The target is a bacterial phosphoribosyltransferase domain-containing protein.

Target sequence: MKGKGKICRIDDWDKPEAVKCKSWSHQERLCDLKEKVSLHKKGDIYYISQFARSKTGTSFSEIKQSEELASFFAERACEFLHRFIVGGYEGWCIVNTPRRRHYEGFHFATSICAKIAGAVKIPFYENAIQCLTKDRLNPEFFLLRPIREKKIIVYDDILTTGSTLLATYELLKDSEQLLFLVGINNH

Starting nanobody, numbered sequentially rather than by an antibody scheme: QWQLVESGGGLVQAGGSLRLSCTASGFTFSSYNMGWYRQTAGNEREWVAFIFRGGITFYADSVEGRFTISRDNAKNTVYLQMNSLKPEDTAVYYCAATRTLKLSEESIEYWGQGTPVTVSS

In silico complex, binder last:
Amino acid sequence: MKGKGKICRIDDWDKPEAVKCKSWSHQERLCDLKEKVSLHKKGDIYYISQFARSKTGTSFSEIKQSEELASFFAERACEFLHRFIVGGYEGWCIVNTPRRRHYEGFHFATSICAKIAGAVKIPFYENAIQCLTKDRLNPEFFLLRPIREKKIIVYDDILTTGSTLLATYELLKDSEQLLFLVGINNH
Amino acid sequence: QWQLVESGGGLVQAGGSLRLSCTASGFTFSSYNMGWYRQTAGNEREWVAFIFRGGITFYADSVEGRFTISRDNAKNTVYLQMNSLKPEDTAVYYCAATRTLKLSEESIEYWGQGTPVTVSS
Repeated sequence: MKGKGKICRIDDWDKPEAVKCKSWSHQERLCDLKEKVSLHKKGDIYYISQFARSKTGTSFSEIKQSEELASFFAERACEFLHRFIVGGYEGWCIVNTPRRRHYEGFHFATSICAKIAGAVKIPFYENAIQCLTKDRLNPEFFLLRPIREKKIIVYDDILTTGSTLLATYELLKDSEQLLFLVGINNH
Repeated sequence: QWQLVESGGGLVQAGGSLRLSCTASGFTFSSYNMGWYRQTAGNEREWVAFIFRGGITFYADSVEGRFTISRDNAKNTVYLQMNSLKPEDTAVYYCAATRTLKLSEESIEYWGQGTPVTVSS
């Protein structure tokens, strides 16, 4: 618990509680997230999550403000994708799920997508999927522009209800490949 | 004509082990993701394990730590090693094959005929 508000021992999930700080190192922040790549099902959709959240975890709002964590999420996603997508990335692209609010500046999910796209050399269709409705339980989505690639990675940073994935599936289900990748599964 | 033939099912006591095999023919096995599903009477099929063509594996929570999926591309065969079996594992086990990462029952291209497994208490 010592040091200038930078205490989080990443190697010891069962030790005394982590202390949050705004200047977390990459390794210190991992004590609230356990890297465990897992496959899950929601309706007709399977999705892969990168991290499980500890029961004493950092708030989602603090996670979503960290560009360091966005870089880490992207790095770990790329390592997984390299092993999972056999034969290279030709014909693949990445899209993010719709945001609830328009904003300017840092956005966690699109930052992760941009970093993945740059690292594996695929197009990123930033904010190409939009929501038509106010109904969060039954959203309807549409494309602002055509997605030309037939193999699509759909990225969502934190999954809570899964309704976003279901609406995205309905929009993109005719693609050749459709991989749902989620940072944190909170469903 | 394609074929998926499961074998290795049977009766075993709780705590015991079984190894299921599924041998494929009539398609390029190494290009397919392979999986195991199971079904109990009166219920829908449930996913058990997948092994992707690149070797990455996933397991349902109910079997993780007890079951191991593996593949041998030279033999066109996928295996499910089932250890520490429980009566709740009693089901018909189905081999499944698909090329898509949209993994749902509707996306499965080939299904085996099933091999029954009974775990007695």

None of these binders has been made or tested; all structures and binding effects are predictions.

## Candidate 1: F58R

The binder's Phe58, in CDR2, rests against the target's Val37, Ser38, Leu39, Ile48 and Phe80, and this swap replaces it with arginine. In the prediction, the F58R variant looks like a far worse binder than the starting design, which remains the incumbent. No reliable bound arrangement emerges, probably because a charged side chain is a poor substitute for a ring on this mostly hydrophobic patch.

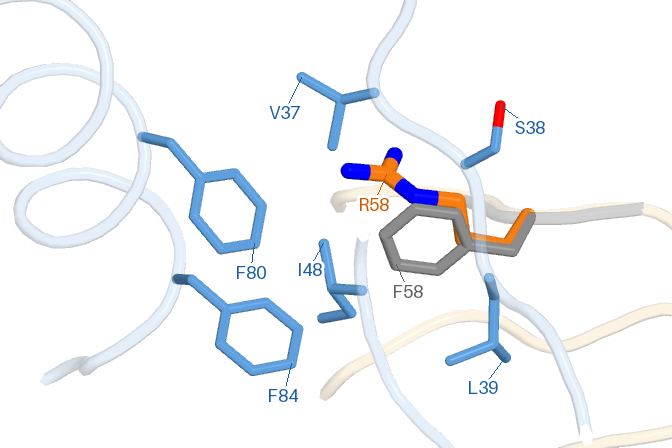
F58R overlaid on the earlier design's pose, with the old side chain gray, the new one orange, and target residues including Val37, Leu39, Ile48 and Phe80 blue. Here and below, any dashes link polar atoms that lie close in one sampled model; the discussion ignores those that don't recur across predictions.

## Candidate 2: G54L

Leucine replaces CDR2's Gly54, which only grazes the target's Arg83 and Val86. The predicted outcome of G54L is a large loss of binding. The binder can no longer be placed with confidence. Glycine needs little room and allows unusual backbone angles, and either property could matter here.

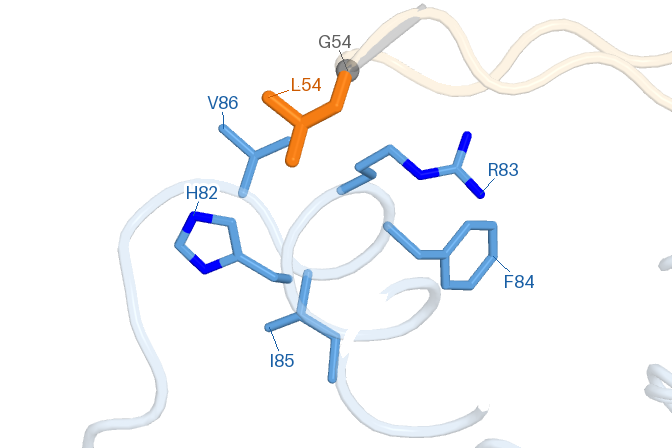
G54L overlaid on the earlier design's pose, beside the target's Arg83, Phe84 and Val86.

## Candidate 3: L103V

In CDR3, Leu103 leans on the target's Tyr46. A quick pass on L103V: it seems to hurt predicted binding badly. The model finds no convincing complex. Valine is shorter and branches right beside the backbone, so it may not reproduce leucine's fit.

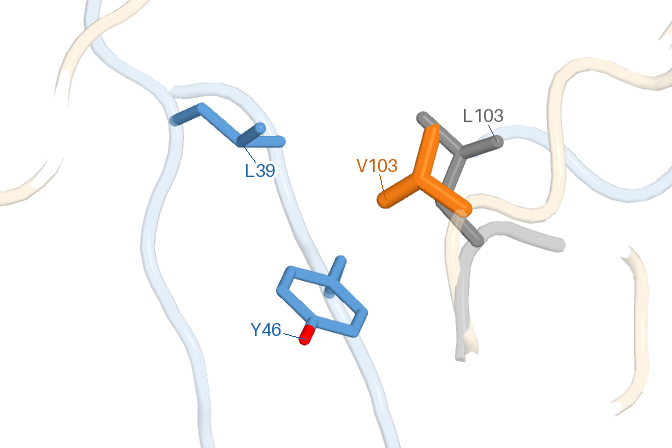
L103V with the target's Leu39 and Tyr46.

## Candidate 4: G54W

This swap puts tryptophan at the binder's Gly54, on the fringe of the target's Arg83 and Val86. The sequence containing G54W is predicted to bind far more loosely. As with leucine, there is no dependable binding position, which suggests that this part of the loop cannot accommodate bulk.

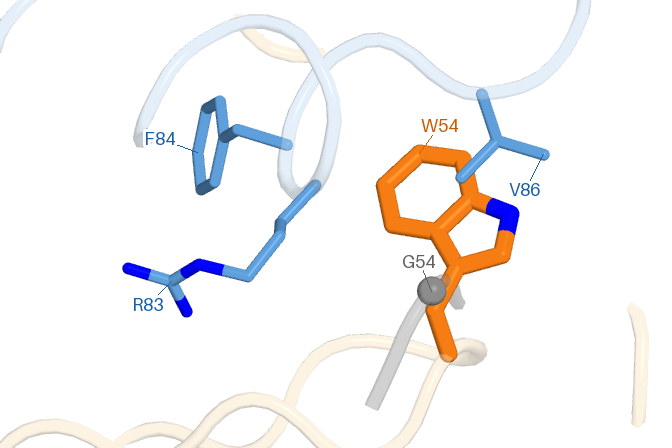
G54W near the target's Arg83, Phe84 and Val86.

## Candidate 5: T100D

CDR3's Thr100, which brushes the target's Glu176 and Gln177, becomes aspartate. With T100D, the modelled binder appears to hold the target about as tightly, and the incumbent stays. Asp100 has the same faint contacts, so the side chain probably contributes little.

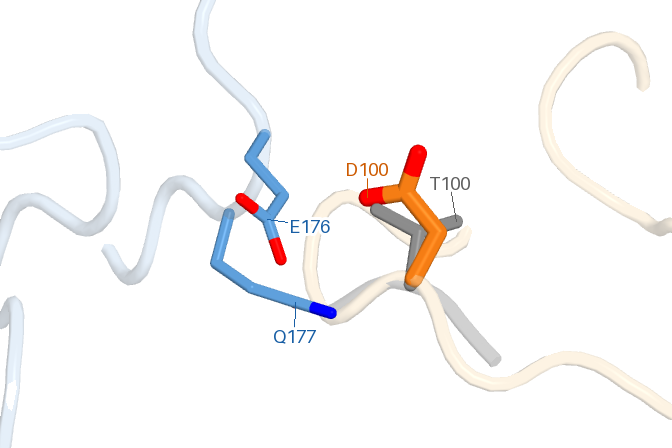
T100D beside the target's Glu176 and Gln177.

## Candidate 6: E105D

Glu105, in CDR3, has no lasting contact with the target, and aspartate keeps its charge on a side chain one carbon shorter. Here's what E105D does to this binder: it raises predicted affinity. This candidate becomes the incumbent.

Asp105 forms a salt bridge with the target's Lys41 and a hydrogen bond to its Tyr46. It also makes a backbone-to-backbone hydrogen bond with the target's Asp44, although this puts like charges close together. Nearby, the binder's Lys102 now meets the target's Tyr169, and the binder's Leu103 gains a backbone hydrogen bond with Tyr46. The shorter acid may help CDR3 settle against the target, though it is unclear which of these contacts matter.

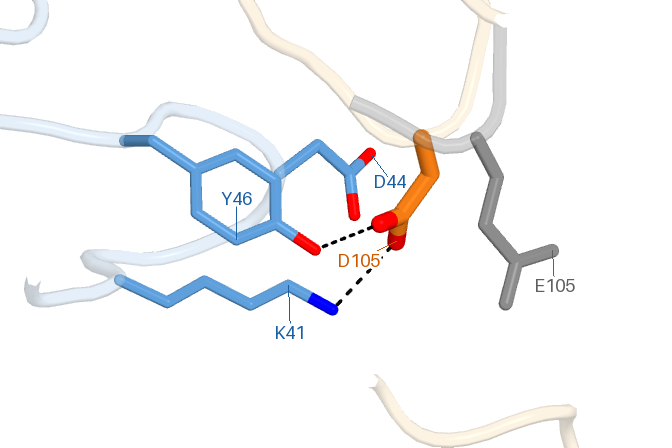
E105D with the target's Lys41, Asp44 and Tyr46.

## Candidate 7: R53V

Valine replaces CDR2's Arg53, which lies against the target's Val86 and hydrogen-bonds to its backbone. In the model, the R53V variant looks like a better binder than the incumbent. It takes over, carrying E105D+R53V forward.

Val53 makes no consistent contact with the target, so the contacts do not explain the gain. One possibility is that holding a long, charged side chain here costs more than its interactions return.

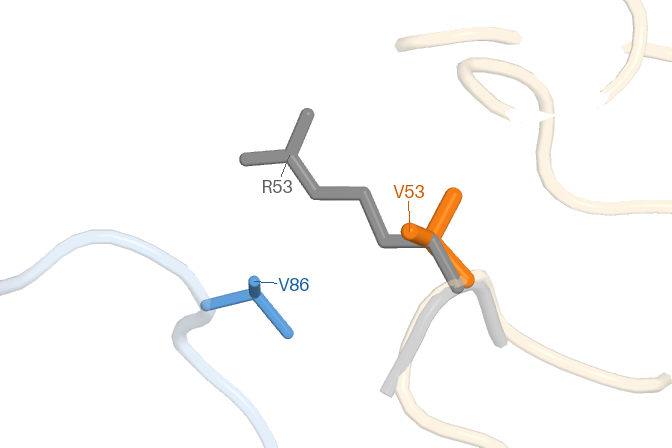
R53V beside the target's Val86.

## Candidate 8: D105W

The binder's Asp105, engaged with the target's Lys41, Asp44 and Tyr46, becomes tryptophan. The computed outcome of D105W is a loss of binding. Trp105 only skims Asp44, and the binder's Leu103 loses its backbone bond with Tyr46, although its Arg99 gains one to the target's Gln177. A large neutral ring seems ill suited to this polar spot.

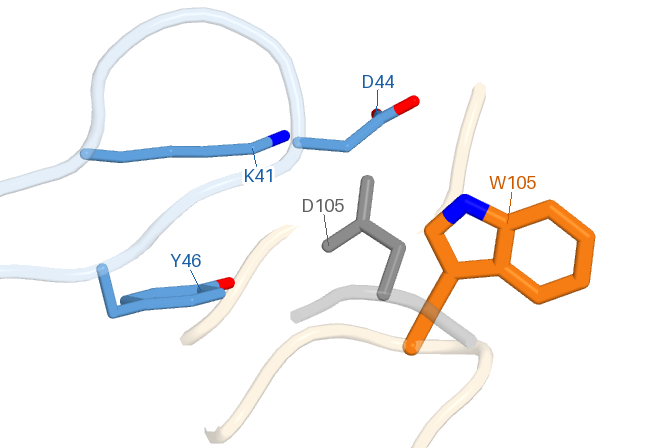
D105W with the target's Lys41, Asp44 and Tyr46.

## Candidate 9: F58Q

Glutamine takes the place of the binder's Phe58 against the target's Val37, Ser38, Leu39, Ile48 and Phe80. A quick pass on F58Q: it seems to hurt modelled binding severely.

Gln58 hydrogen-bonds to the backbones of Val37 and Leu39 and still touches Ser38 and Leu39, but it loses Ile48 and Phe80. Elsewhere, the binder's Val53 and Arg99 pick up the target's Val86 and Gln177, respectively. These additions apparently cannot replace the ring's hydrophobic fit.

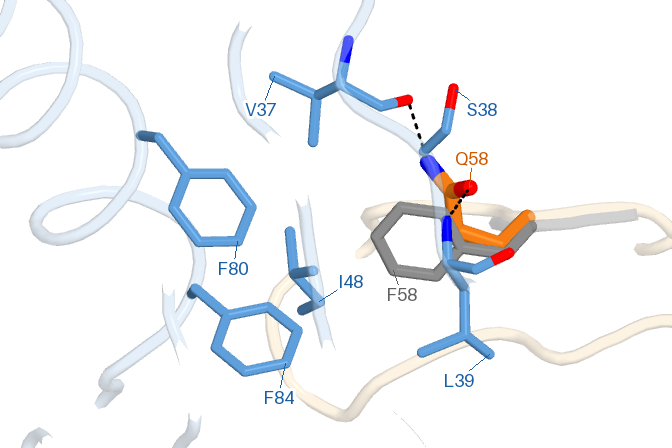
F58Q among the target's Val37, Ser38, Leu39, Ile48 and Phe80.

## Candidate 10: F58Y

Tyrosine adds just a hydroxyl to the binder's Phe58, whose ring spans the target's Val37, Ser38, Leu39, Ile48 and Phe80. The sequence containing F58Y is expected to bind far more loosely. Tyr58 keeps Val37, Ser38 and Leu39 but, like glutamine, loses Ile48 and Phe80. The patch likely has no comfortable place for a polar tip, even on an aromatic ring.

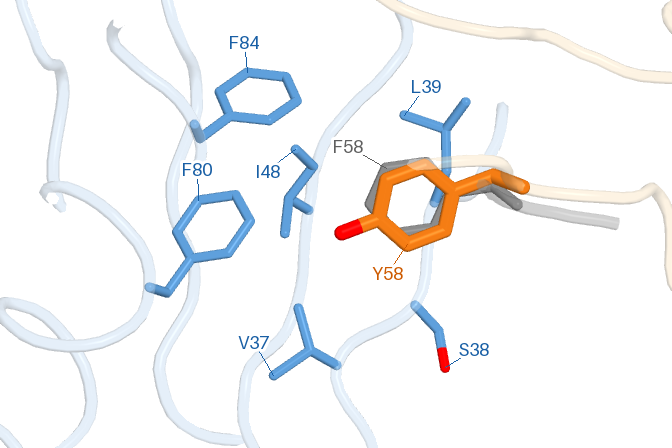
F58Y among the target's Val37, Ser38, Leu39, Ile48 and Phe80.

## Candidate 11: D105R

This swap reverses the charge of the binder's Asp105, the partner of the target's Lys41, Asp44 and Tyr46. With D105R, the binder is predicted to hold the target less tightly.

Arg105 finds no stable partner. The binder's Leu103 loses its backbone bond with Tyr46, and its Leu101 no longer nestles against the target's Gln177, which gains a backbone bond from the binder's Arg99. Repulsion from Lys41 may contribute to the loss.

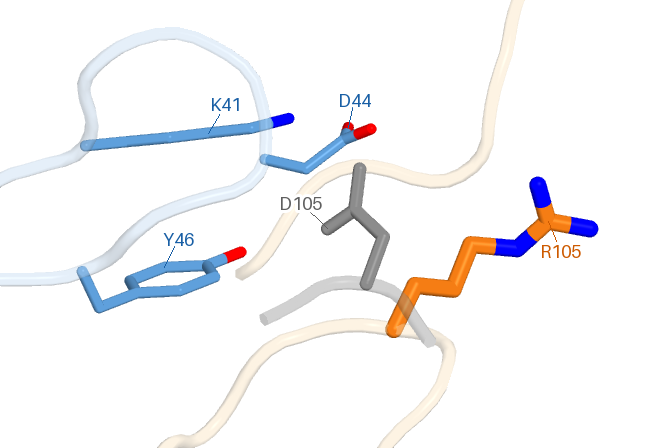
D105R with the target's Lys41, Asp44 and Tyr46.

## Candidate 12: T100Y

In the incumbent, Thr100 hydrogen-bonds to the target's Gln177. Here's what T100Y does to this binder: it leaves predicted affinity about unchanged, so the swap is not kept. Tyr100 only lightly touches the target's Glu176 and Gln177, while the binder's Arg99 and Lys102 gain backbone hydrogen bonds to Gln177. Threonine's own bond appears dispensable.

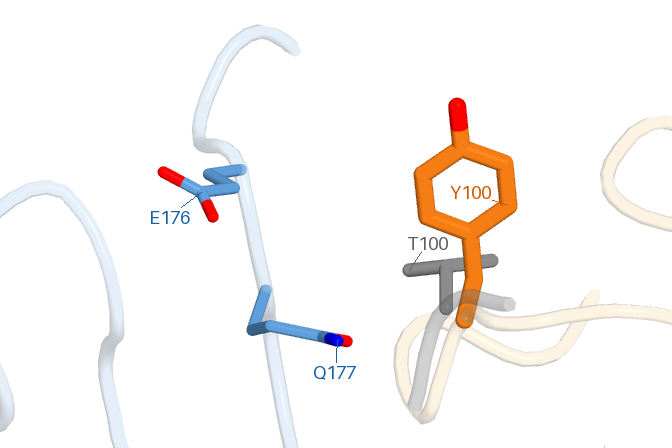
T100Y beside the target's Glu176 and Gln177.

## Candidate 13: D105E

The binder's Asp105, in contact with the target's Lys41, Asp44 and Tyr46, reverts to glutamate, this time with Val53 present. As modelled, the D105E variant looks like neither a better nor a worse binder than the incumbent, which keeps aspartate.

Glu105 holds no lasting contact, and the neighboring contacts shift just as they do with arginine. The contacts therefore don't explain the tie. Aspartate's earlier advantage may depend on the residue at binder position 53, and its salt bridge does not look essential.

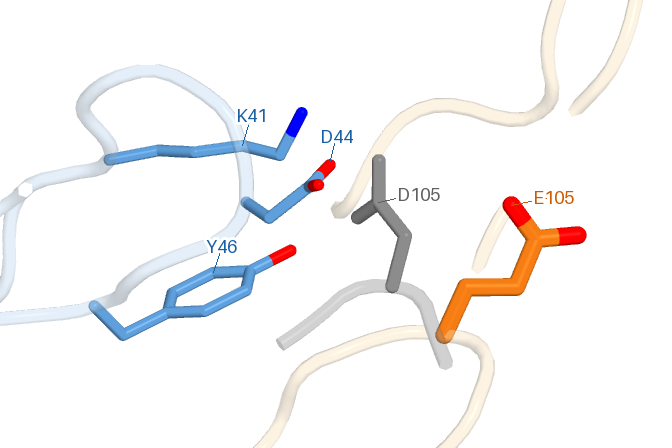
D105E with the target's Lys41, Asp44 and Tyr46.

## Candidate 14: L103I

Isoleucine replaces the binder's Leu103, which now sits against the target's Leu39 and Tyr46 and shares a backbone hydrogen bond with the latter. The predicted outcome of L103I is a loss of binding. Ile103 still touches Tyr46 but gives up Leu39 and the backbone bond. Isoleucine matches leucine in size but branches next to the backbone, as valine does, so shape is the likely problem.

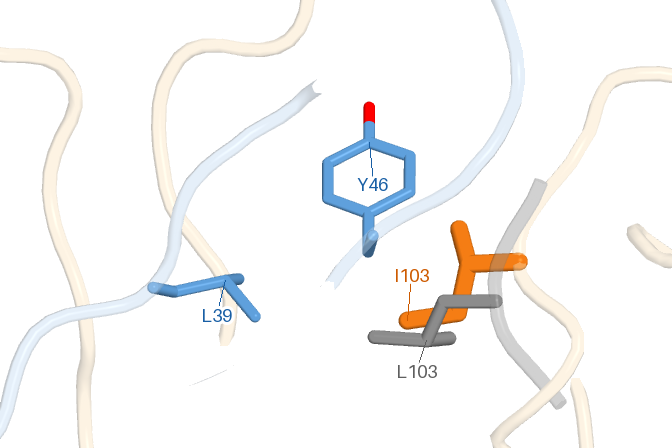
L103I with the target's Leu39 and Tyr46.

## Candidate 15: I56Y

CDR2's Ile56 lies across the target's Phe80, Arg83 and Phe84. A quick pass on I56Y: it seems binding-neutral in the prediction, and the incumbent stands. Tyr56 keeps the same partners, but the binder's Phe58 loses Phe80 and its Leu103 loses the target's Leu39. The larger ring may supply enough contact of its own to offset these changes.

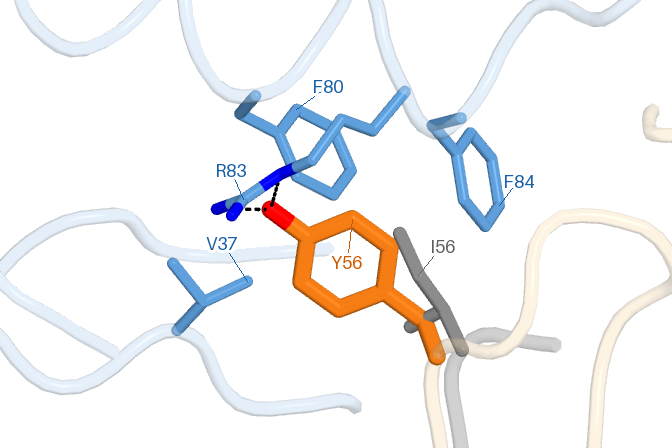
I56Y near the target's Val37, Phe80, Arg83 and Phe84.

## Candidate 16: G54N

Asparagine replaces the binder's Gly54, just within reach of the target's Arg83 and Val86. The sequence containing G54N is predicted to bind more loosely. Asn54 hydrogen-bonds to the target's backbone at Arg83 and Phe84 and rests on Val86, while the binder's Ile56 loses the target's Phe80. Even a side chain that finds partners here seems to disturb how CDR2 sits.

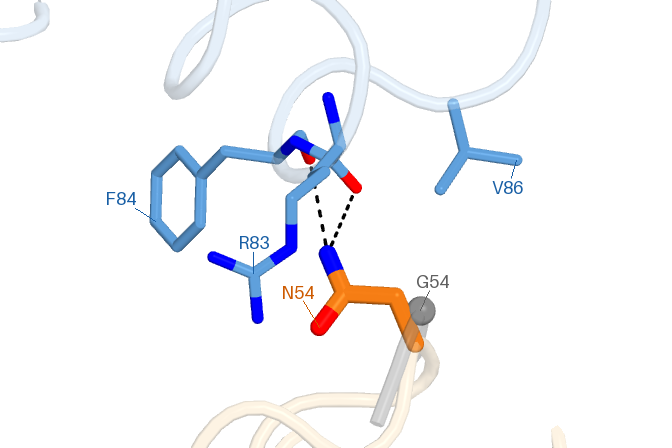
G54N near the target's Arg83, Phe84 and Val86.

## The final design

The best design overall is E105D+R53V. It has a confidently modelled interface and is predicted to bind far better than the starting nanobody.

Final sequence: QWQLVESGGGLVQAGGSLRLSCTASGFTFSSYNMGWYRQTAGNEREWVAFIFVGGITFYADSVEGRFTISRDNAKNTVYLQMNSLKPEDTAVYYCAATRTLKLSDESIEYWGQGTPVTVSS

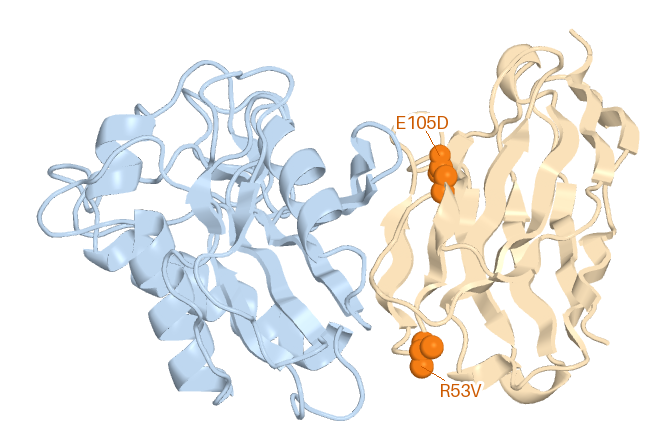
The whole final complex, with the target pale blue, the binder pale orange, and the E105D+R53V side chains as orange spheres.

## What this target wants

The predictions favor a closely fitted hydrophobic center. The binder's Phe58 covers the target's patch around Leu39, Ile48 and Phe80, where arginine, glutamine and even tyrosine are very costly. Binder position 103 favors leucine over valine or isoleucine against the target's Leu39 and Tyr46, while position 56 accepts isoleucine or tyrosine.

Other binder residues contribute contacts, though their preferences are untested. Trp47, Phe50, Phe52 and Leu101 extend the hydrophobic surface, Tyr37 and Lys102 supply hydrogen bonds, and Glu64 forms a salt bridge with the target's Lys36.

At the binder's edges, the predictions favor glycine at 54, valine over arginine at 53, and an acid at 105, where aspartate and glutamate are about equal once Val53 is present. Position 100 tolerates both swaps tried. The changes to avoid are polar groups at 58, branching beside the backbone at 103, added bulk at 54, and a large aromatic or positive side chain at 105.